Mutating a minibinder against a bacterial DNA methyltransferase

The target was a bacterial DNA (cytosine-5-)-methyltransferase, possibly a single domain of the enzyme.

Target sequence: MDRPIGIDLFAGAGGLSLGFEWAGFDIAAAVEIDPIHCSVHEYNFPKCNTICASVADLTGEQIRETSKIGNRDLDVLFGGAPCQGFSLIGKRAIDDPRNELVYHFVRLVEELQPKYFVWG

Starting binder: DPDAELLVEIEDPDGRTFGIFRNPRRDGDDSDDRVLRRIVLAVIAAANGGRMSDEEFRRAFESLVRTSSGIDSARLFDEVLEARR

Co-folded model of the target and the binder:
Amino acid sequence: MDRPIGIDLFAGAGGLSLGFEWAGFDIAAAVEIDPIHCSVHEYNFPKCNTICASVADLTGEQIRETSKIGNRDLDVLFGGAPCQGFSLIGKRAIDDPRNELVYHFVRLVEELQPKYFVWG
Amino acid sequence: DPDAELLVEIEDPDGRTFGIFRNPRRDGDDSDDRVLRRIVLAVIAAANGGRMSDEEFRRAFESLVRTSSGIDSARLFDEVLEARR
Repeated sequence: MDRPIGIDLFAGAGGLSLGFEWAGFDIAAAVEIDPIHCSVHEYNFPKCNTICASVADLTGEQIRETSKIGNRDLDVLFGGAPCQGFSLIGKRAIDDPRNELVYHFVRLVEELQPKYFVWG
Repeated sequence: DPDAELLVEIEDPDGRTFGIFRNPRRDGDDSDDRVLRRIVLAVIAAANGGRMSDEEFRRAFESLVRTSSGIDSARLFDEVLEARR
């Protein structure tokens, strides 16, 4: 079976990408705003096209162009904010940045048209 | 605002919840349950920080994974375990 294709939208240091790579996915692209995390991700996933930018500034078309997957089917789009929303402190920290990230994640699902998506 | 179908919910040991959704605009065209099985494997591995023995994986799946009513969880487990090999 050809390896299914994934894109990581909030890559951080690569925790979700590592799980997907272990499960047999090719991670074609990863988006991360922190340039230090981008450098770590590029080192650990050299076949992945790491995009050091905010998801707010990217279209699905730009991500497909940068990742060089063209018109190929995208099997999974995944991402997860590092914050948890169940503690009183966590709820305050999450309300502003998590809401914006969820919006952009959903927008990119529409633009990239993956078969599946994962949010956490 | 997708009208996405939640297929599987996975809770990691720290209480974080991951949802696995089917994109409704991709229904009916070469959808492959093998991709879903690999996604479940990937999220469990990511949530638990690494590789697992078959028994560790069984325990994690039974305790952390919830499926929608249209998915047979026992069959899903067997198929995910096979895909691991």

Nothing here was measured, and every structure and outcome is a computer prediction.

The first mutant was F21E+N23I+R25Q. Phe21, on the binder's second strand, paired its backbone with target Phe117 and rested against it. In the following loop, Asn23 hydrogen-bonded to the backbone of target Pro114 and Lys115, and Arg25 formed a salt bridge with target Glu110. Carrying these mutations, the binder probably bound no differently from the starting design, which was kept. Glu21 added a hydrogen bond to target Trp119, Ile23 leaned on Pro114, and the Glu110 bridge disappeared. Backbone pairing survived at both 21 and 23, which may explain the tolerance.

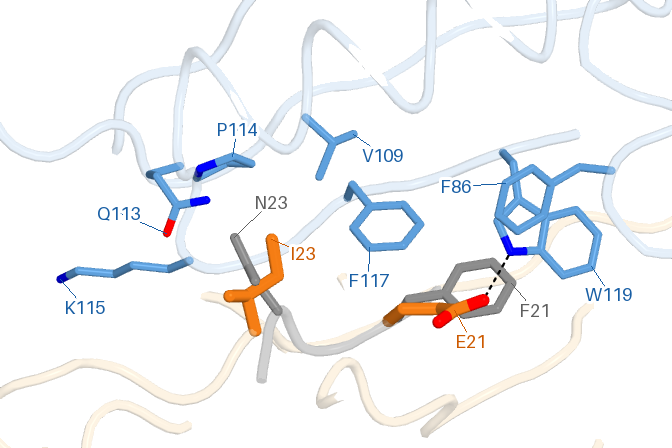
N23I and F21E near target Pro114, Lys115, Phe117 and Trp119, with old side chains gray, new ones orange and target residues blue. Each close-up shows one of several predicted models, with close polar atoms joined by dashes; the discussion ignores those that don't recur across predictions.

Next came G19S+R25K+G50D. The binder's strand residue Gly19 paired with the backbone of target Trp119, Arg25 bridged to target Glu110, and Gly50, in a loop, grazed target Trp22. With these in place, the target was predicted to be engaged about as well as before, and the starting design stayed. Ser19 kept the pairing, Lys25 kept the salt bridge, and Asp50 found no lasting partner, so little had changed chemically.

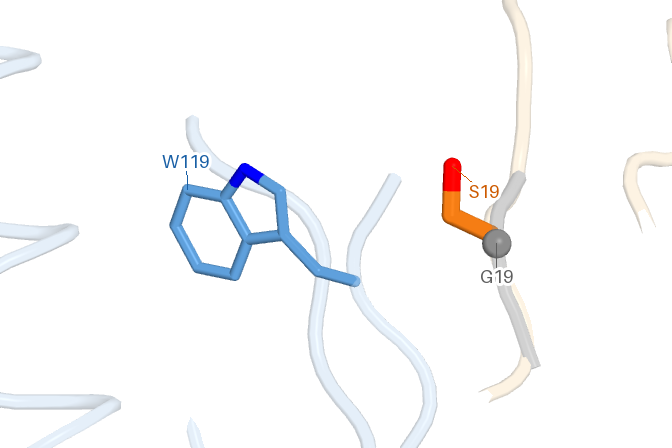
G19S beside target Trp119.

D14L+G19V+I39W altered Gly19 again, along with the binder's loop residue Asp14, whose backbone bonded to target Gln84, and Ile39, which sat on the first helix against target Phe20, Phe25, Val76 and Tyr116. This binder underperformed the best design so far in the prediction. Val19 still paired, but Leu14 lost its contact. Trp39 kept Phe20 and shifted to target Phe78 and Val118, while binder Leu36 and Val43 lost their packing. The large indole may have unseated the helix.

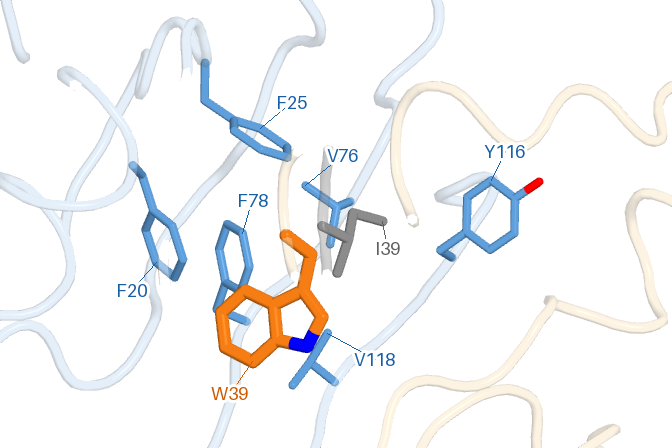
I39W among target Phe20, Phe25, Val76, Phe78, Tyr116 and Val118.

In R16H+I20R+D30E, the binder's second strand gave up Arg16, which skimmed the target around Gly80 and Gln84, and Ile20, which lay against target Val118. Loop residue Asp30 had no regular partner. When these were applied, predicted contact with the target weakened sharply, and no reliable binding pose emerged. Forcing a charged arginine into the hydrophobic contact with Val118 seemed the likeliest cause.

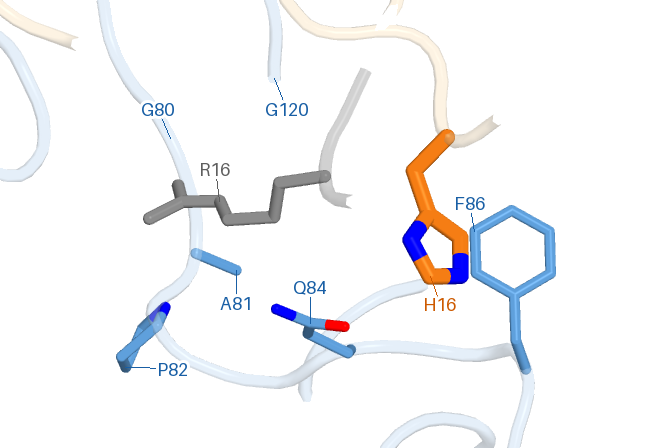
R16H, overlaid on the earlier design's pose, near target Gly80, Ala81, Pro82 and Gln84.

I20M+R34Y+V43I replaced Ile20 and two residues of the binder's first helix: Arg34, which touched target Met1, and Val43, which touched target Phe20. The modelled variant looked like a worse binder than the best design so far. Yet all three contacts remained, Tyr34 added target Pro4, and Ile43 added Val118. The contacts did not explain the decline, though Met20 and Ile43 might have crowded each other at Val118.

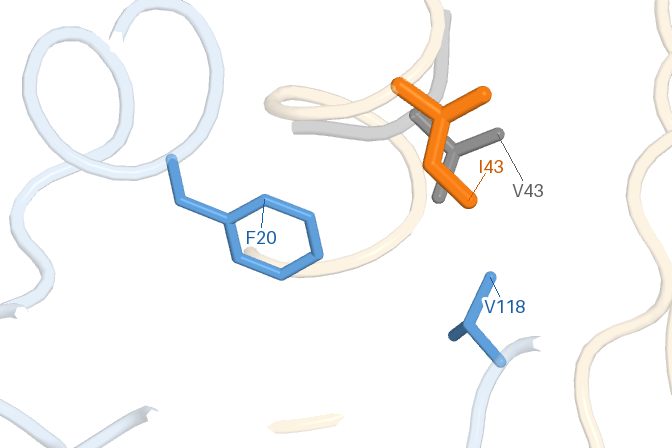
V43I beside target Phe20 and Val118.

R16F+F21L+V35Q changed the binder's lightly engaged Arg16, Phe21 at target Phe117, and Val35, a helix residue resting on target Asp75 and Tyr116. Carrying this set, the binder was probably weaker than the best design so far. Leu21 preserved the Phe117 contacts, Phe16 held nothing consistently, and Gln35 kept only Tyr116. A flexible, polar glutamine may have fitted less snugly than valine.

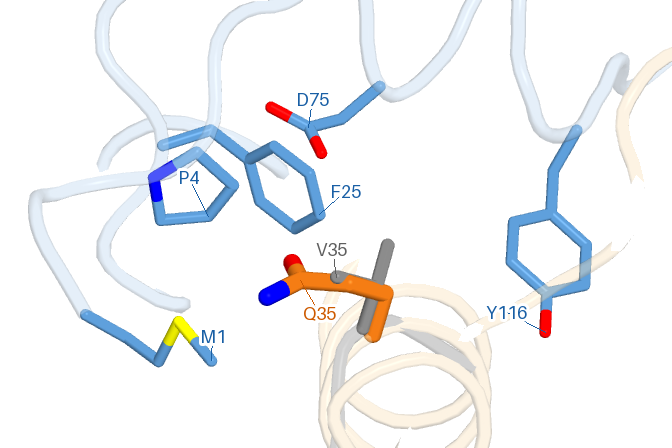
V35Q near target Phe25, Asp75 and Tyr116.

D14W+I20W+A42V enlarged three binder residues: Asp14 by target Gln84, Ile20 on target Val118, and the helix residue Ala42 on target Phe20. With these in place, the target was predicted to be engaged far worse, and no pose could be trusted. Extra bulk on both strand and helix plausibly overfilled the hydrophobic interface, though no single mutation could be blamed.

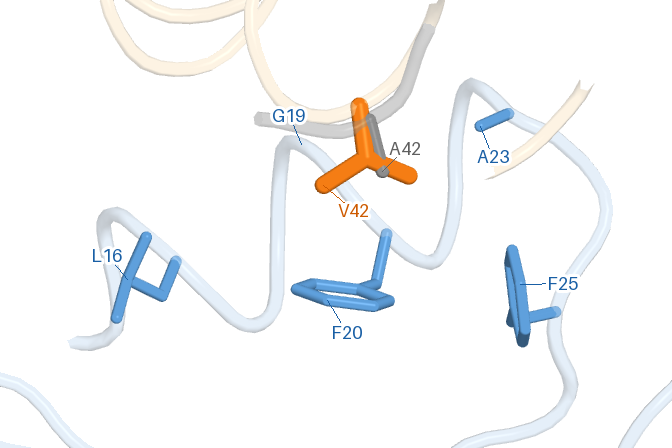
A42V facing target Leu16, Gly19, Phe20, Ala23 and Phe25.

The next mutant was R22K+R26Y+G50P. Binder Arg22, on the second strand, lay against target Tyr116. Loop residue Arg26 formed a salt bridge with target Asp73, bonded to the backbone of Gln113 and touched Lys115, while Gly50 only grazed target Trp22. This binder was predicted to outbind the starting design, and it became the best design so far. Lys22 kept Tyr116, Tyr26 hydrogen-bonded to Asp73 and rested on Pro114 and Lys115, and Pro50 settled against Trp22. Binder Asp33 also gained a hydrogen bond to Tyr116. Better packing at the edges of the interface may have helped, but the credit belonged to the set.

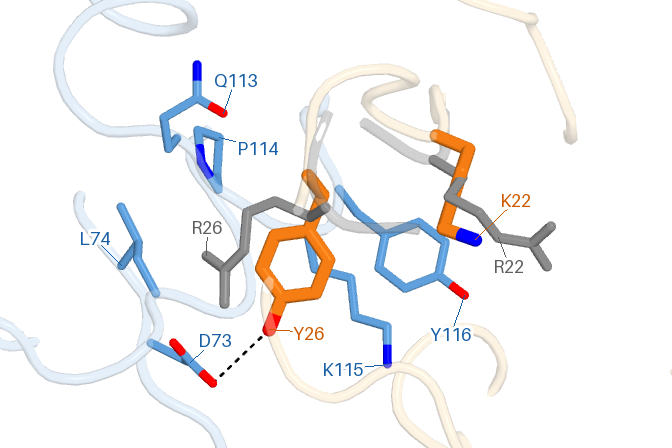
R26Y and R22K near target Asp73, Gln113, Pro114, Lys115 and Tyr116.

On that new background, E9A+K22E+D33E changed the binder's Glu9, a first-strand residue just reaching target Phe86, Lys22 on target Tyr116, and the loop residue Asp33, which bonded to Tyr116 and formed a salt bridge with target Lys115. When these were applied, modelled contact with the target weakened. Glu22 still touched Tyr116, but Ala9 and Glu33 had no stable partners. Glu33 kept the charge yet lost both polar links, suggesting that aspartate's shorter reach mattered.

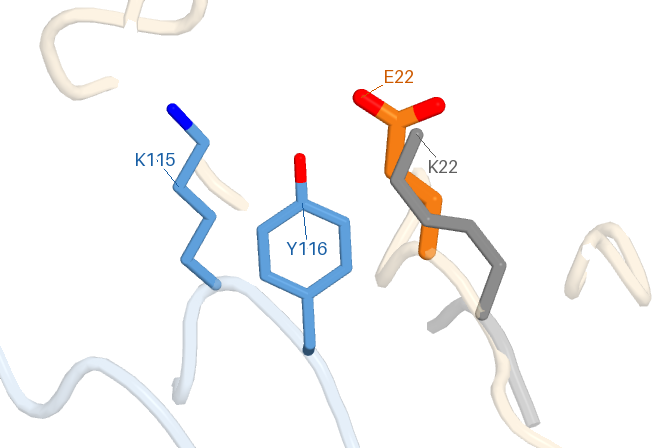
K22E beside target Lys115 and Tyr116.

V35I+L36A+A42M reshaped the binder's first helix, where Val35 now touched target Phe25, Asp75 and Tyr116, Leu36 touched Tyr116, and Ala42 touched Phe20. In the model, the variant looked like a much worse binder than the best design so far. Ile35 lost Phe25 and Ala36 lost Tyr116. Met42 spread across target Leu16, Gly19, Phe20 and Phe78, while binder Phe18 came off Leu16 and Ile39 came off Phe20. The methionine may have wedged the surfaces apart as the alanine left a gap.

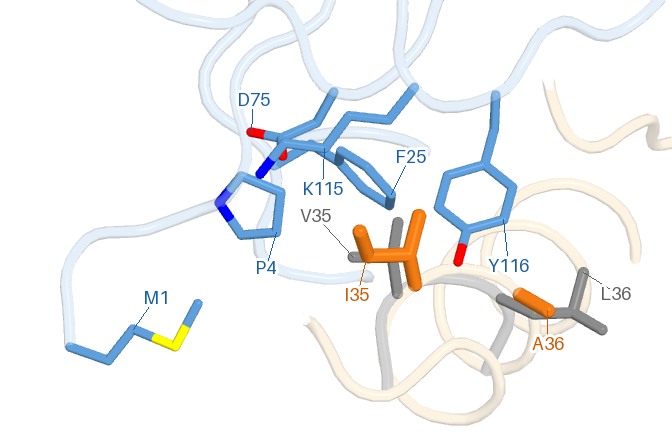
V35I and L36A near target Phe25, Asp75, Lys115 and Tyr116.

F21L+D29N+R38Q involved binder Phe21, touching target Leu88 and Phe117, loop residue Asp29, loosely near target Asp73 and Lys115, and helix residue Arg38, which lay on target Phe25 and bonded to the backbone of Ala23. Carrying these, the binder was probably no different from the best design so far, which was retained. Leu21 gave up only Leu88, Asn29 stayed peripheral, and Gln38 reproduced the arginine's contacts without its charge. The tolerance of Leu21 pointed to R16F or V35Q as the trouble in the earlier mutant containing it.

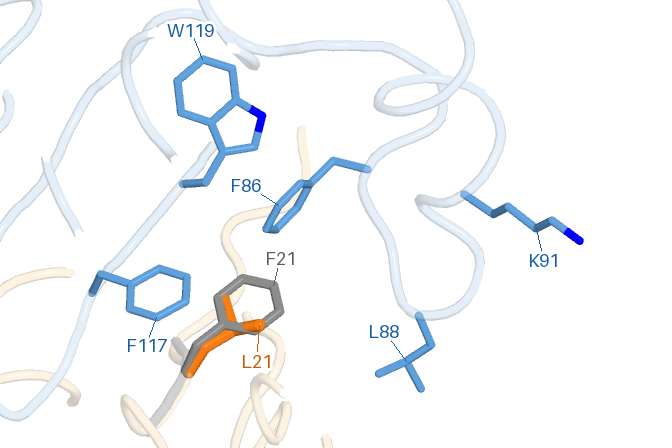
F21L near target Leu88, Phe117 and Trp119.

G19A+R25N+R85Q changed the binder's Gly19, paired with target Trp119, Arg25, which by now only brushed target Gln113, and the C-terminal Arg85, which had no steady partner. With these in place, the target was predicted to be engaged better than by the best design so far, and all three were carried forward. Ala19 kept the pairing, Asn25 lightly met target Glu110 and Gln113, and Gln85 remained free. The contacts offered no clear reason, although alanine may have steadied the strand by being less flexible than glycine.

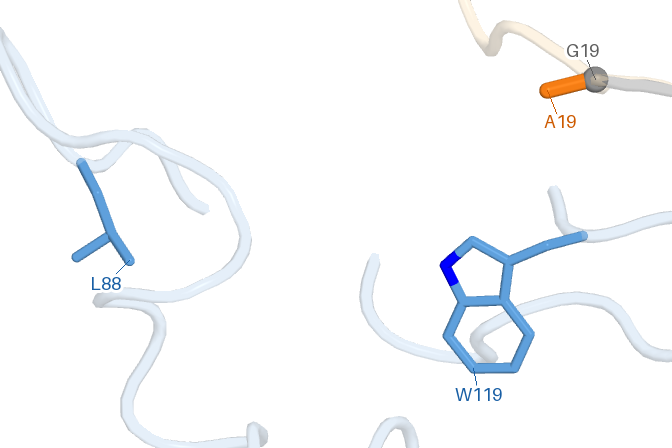
G19A beside target Leu88 and Trp119.

In F18L+R34E+I39Q, the binder's strand residue Phe18 had rested on target Leu16 and Gly120, Arg34 had grazed target Met1, and Ile39 had nestled among target Phe20, Phe25, Val76 and Tyr116. This binder fell far short of the best design so far in the prediction, with no dependable pose. Burying a polar amide in Ile39's hydrophobic site was a likely cost, and shrinking Phe18 may have added to it.

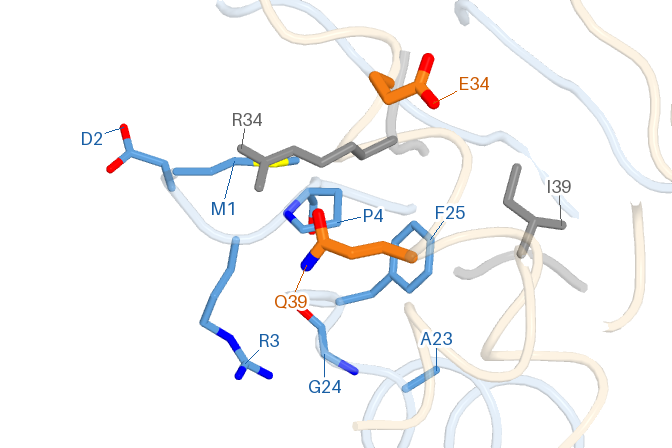
I39Q and R34E, overlaid on the earlier design's pose, near target Met1, Pro4, Ala23 and Phe25.

D1G+Y26R+E62A replaced the binder's N-terminal Asp1, close to the like-charged target Glu110, Tyr26 on target Pro114 and Lys115, and Glu62, a second-helix residue with no regular target contact. When these were applied, predicted contact with the target persisted about unchanged, and they were not adopted. Gly1 removed the like-charge pairing and Arg26 recovered its salt bridge to target Asp73, while binder Asp33 lost its bond to target Tyr116. Gains and losses may have cancelled, and tyrosine did not appear essential at 26.

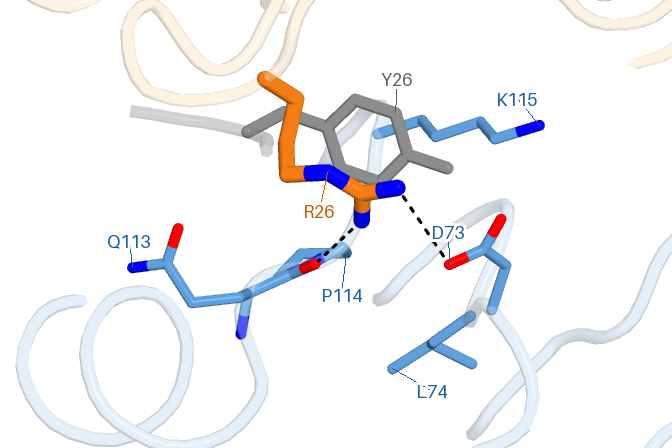
Y26R near target Asp73, Gln113, Pro114 and Lys115.

A19G+Y26R+V35T paired that reversion with changes to binder Ala19, opposite target Trp119, and Val35, on target Phe25, Asp75 and Tyr116. The computed variant looked like a worse binder than the best design so far. Gly19 still paired and Arg26 again bridged to Asp73, but Thr35 kept only Tyr116. Since Y26R had just been tolerated in other company, a looser strand or the polar hydroxyl at 35 was the more likely cause.

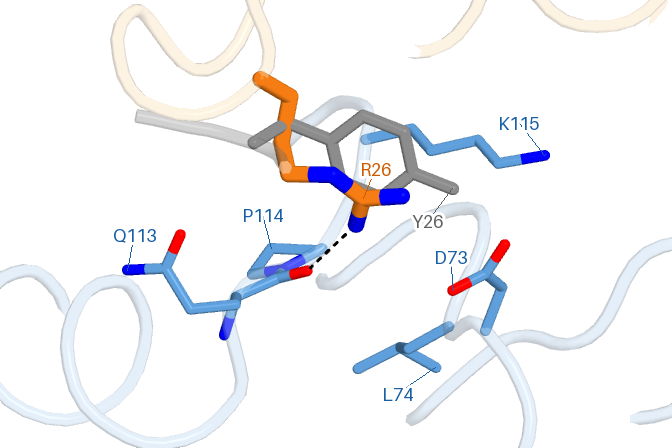
Y26R alongside target Asp73, Leu74, Gln113 and Lys115.

I20V+D30E+P50M changed binder Ile20 on target Val118, Asp30, now in a salt bridge with target Lys115, and Pro50 on target Trp22. Carrying these, the binder was probably on a par with the best design so far, which stayed. Val20 held Val118, Glu30 only brushed Lys115, and Met50 touched both Trp22 and target Leu18. Position 20 apparently accepted a smaller branched side chain, and the tolerance of Glu30 fitted the suspicion of I20R in the earlier mutant.

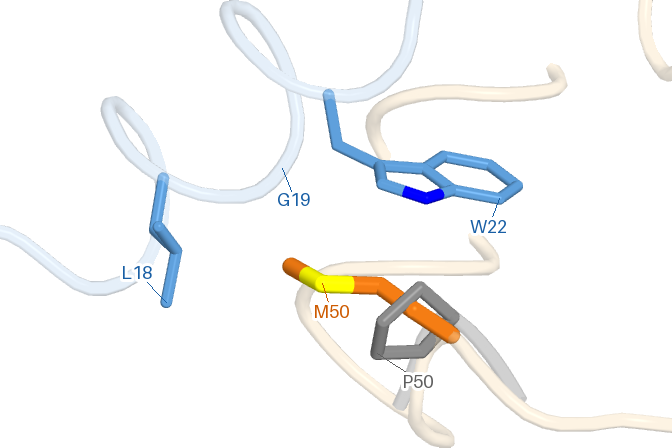
P50M near target Leu18, Gly19 and Trp22.

N25S+D27E+D29N lay within one binder loop. Asn25 sat loosely by target Glu110 and Gln113, Asp27 skimmed Gln113, and the backbone of Asp29 bonded to target Asp73. With these in place, the target was predicted to be engaged about as well as by the best design so far, and they were left out. Ser25 gained a hydrogen bond to Glu110, Glu27 drifted free, and Asn29 kept the backbone bond. These peripheral side chains seemed to matter little.

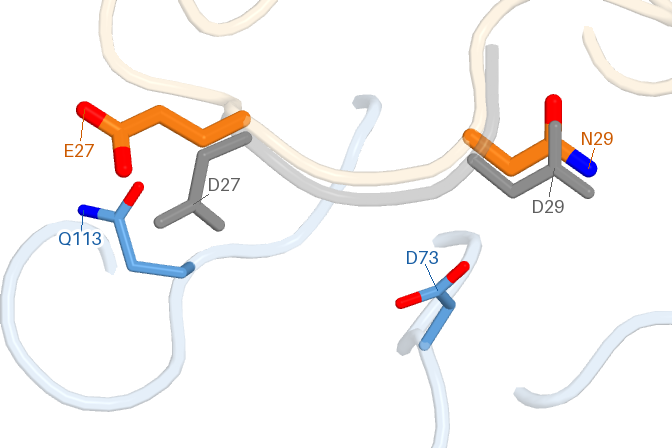
D29N and D27E near target Asp73 and Gln113.

The best design overall combined R22K+R26Y+G50P with G19A+R25N+R85Q. It had a confidently modelled interface and was predicted to bind far better than the starting design.

Final binder: DPDAELLVEIEDPDGRTFAIFKNPNYDGDDSDDRVLRRIVLAVIAAANGPRMSDEEFRRAFESLVRTSSGIDSARLFDEVLEARQ

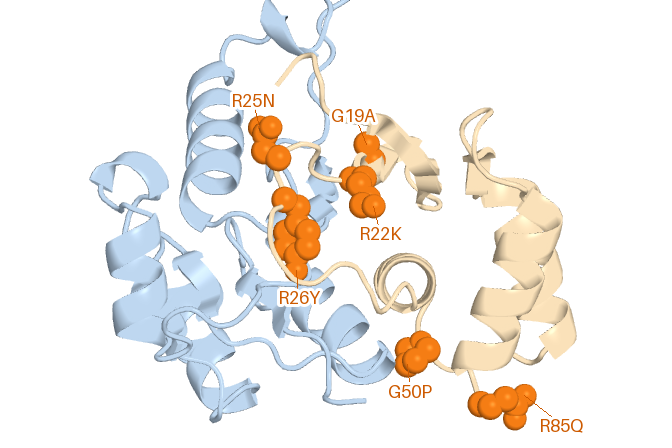
The final complex, with the target pale blue, the binder pale orange and the side chains that differ from the start as orange spheres.

The predictions favored a binder that paired its backbone with target Lys115, Phe117 and Trp119 through positions 23, 21 and 19, and laid a helix over target Phe20, Phe25 and Tyr116. Side chains at 21 and 23 could vary, and alanine at 19 belonged to an improving set. The hydrophobic positions were more demanding, with the best models using phenylalanine at 18, isoleucine or valine at 20, valine at 35 and 43, leucine at 36, isoleucine at 39 and alanine at 42. At the edges, they favored aspartate at 33 near target Lys115 and Tyr116, and accepted tyrosine or arginine at 26, arginine or glutamine at 38, and proline or methionine at 50 against target Trp22.

Since mutations always came in groups, the warnings are inferences. The predictions argued against extra bulk at binder positions 20, 39 and 42, charged or polar groups at 20, 35 and 39, and trimming Leu36. They gave little reward for reshuffling polar residues between 25 and 30.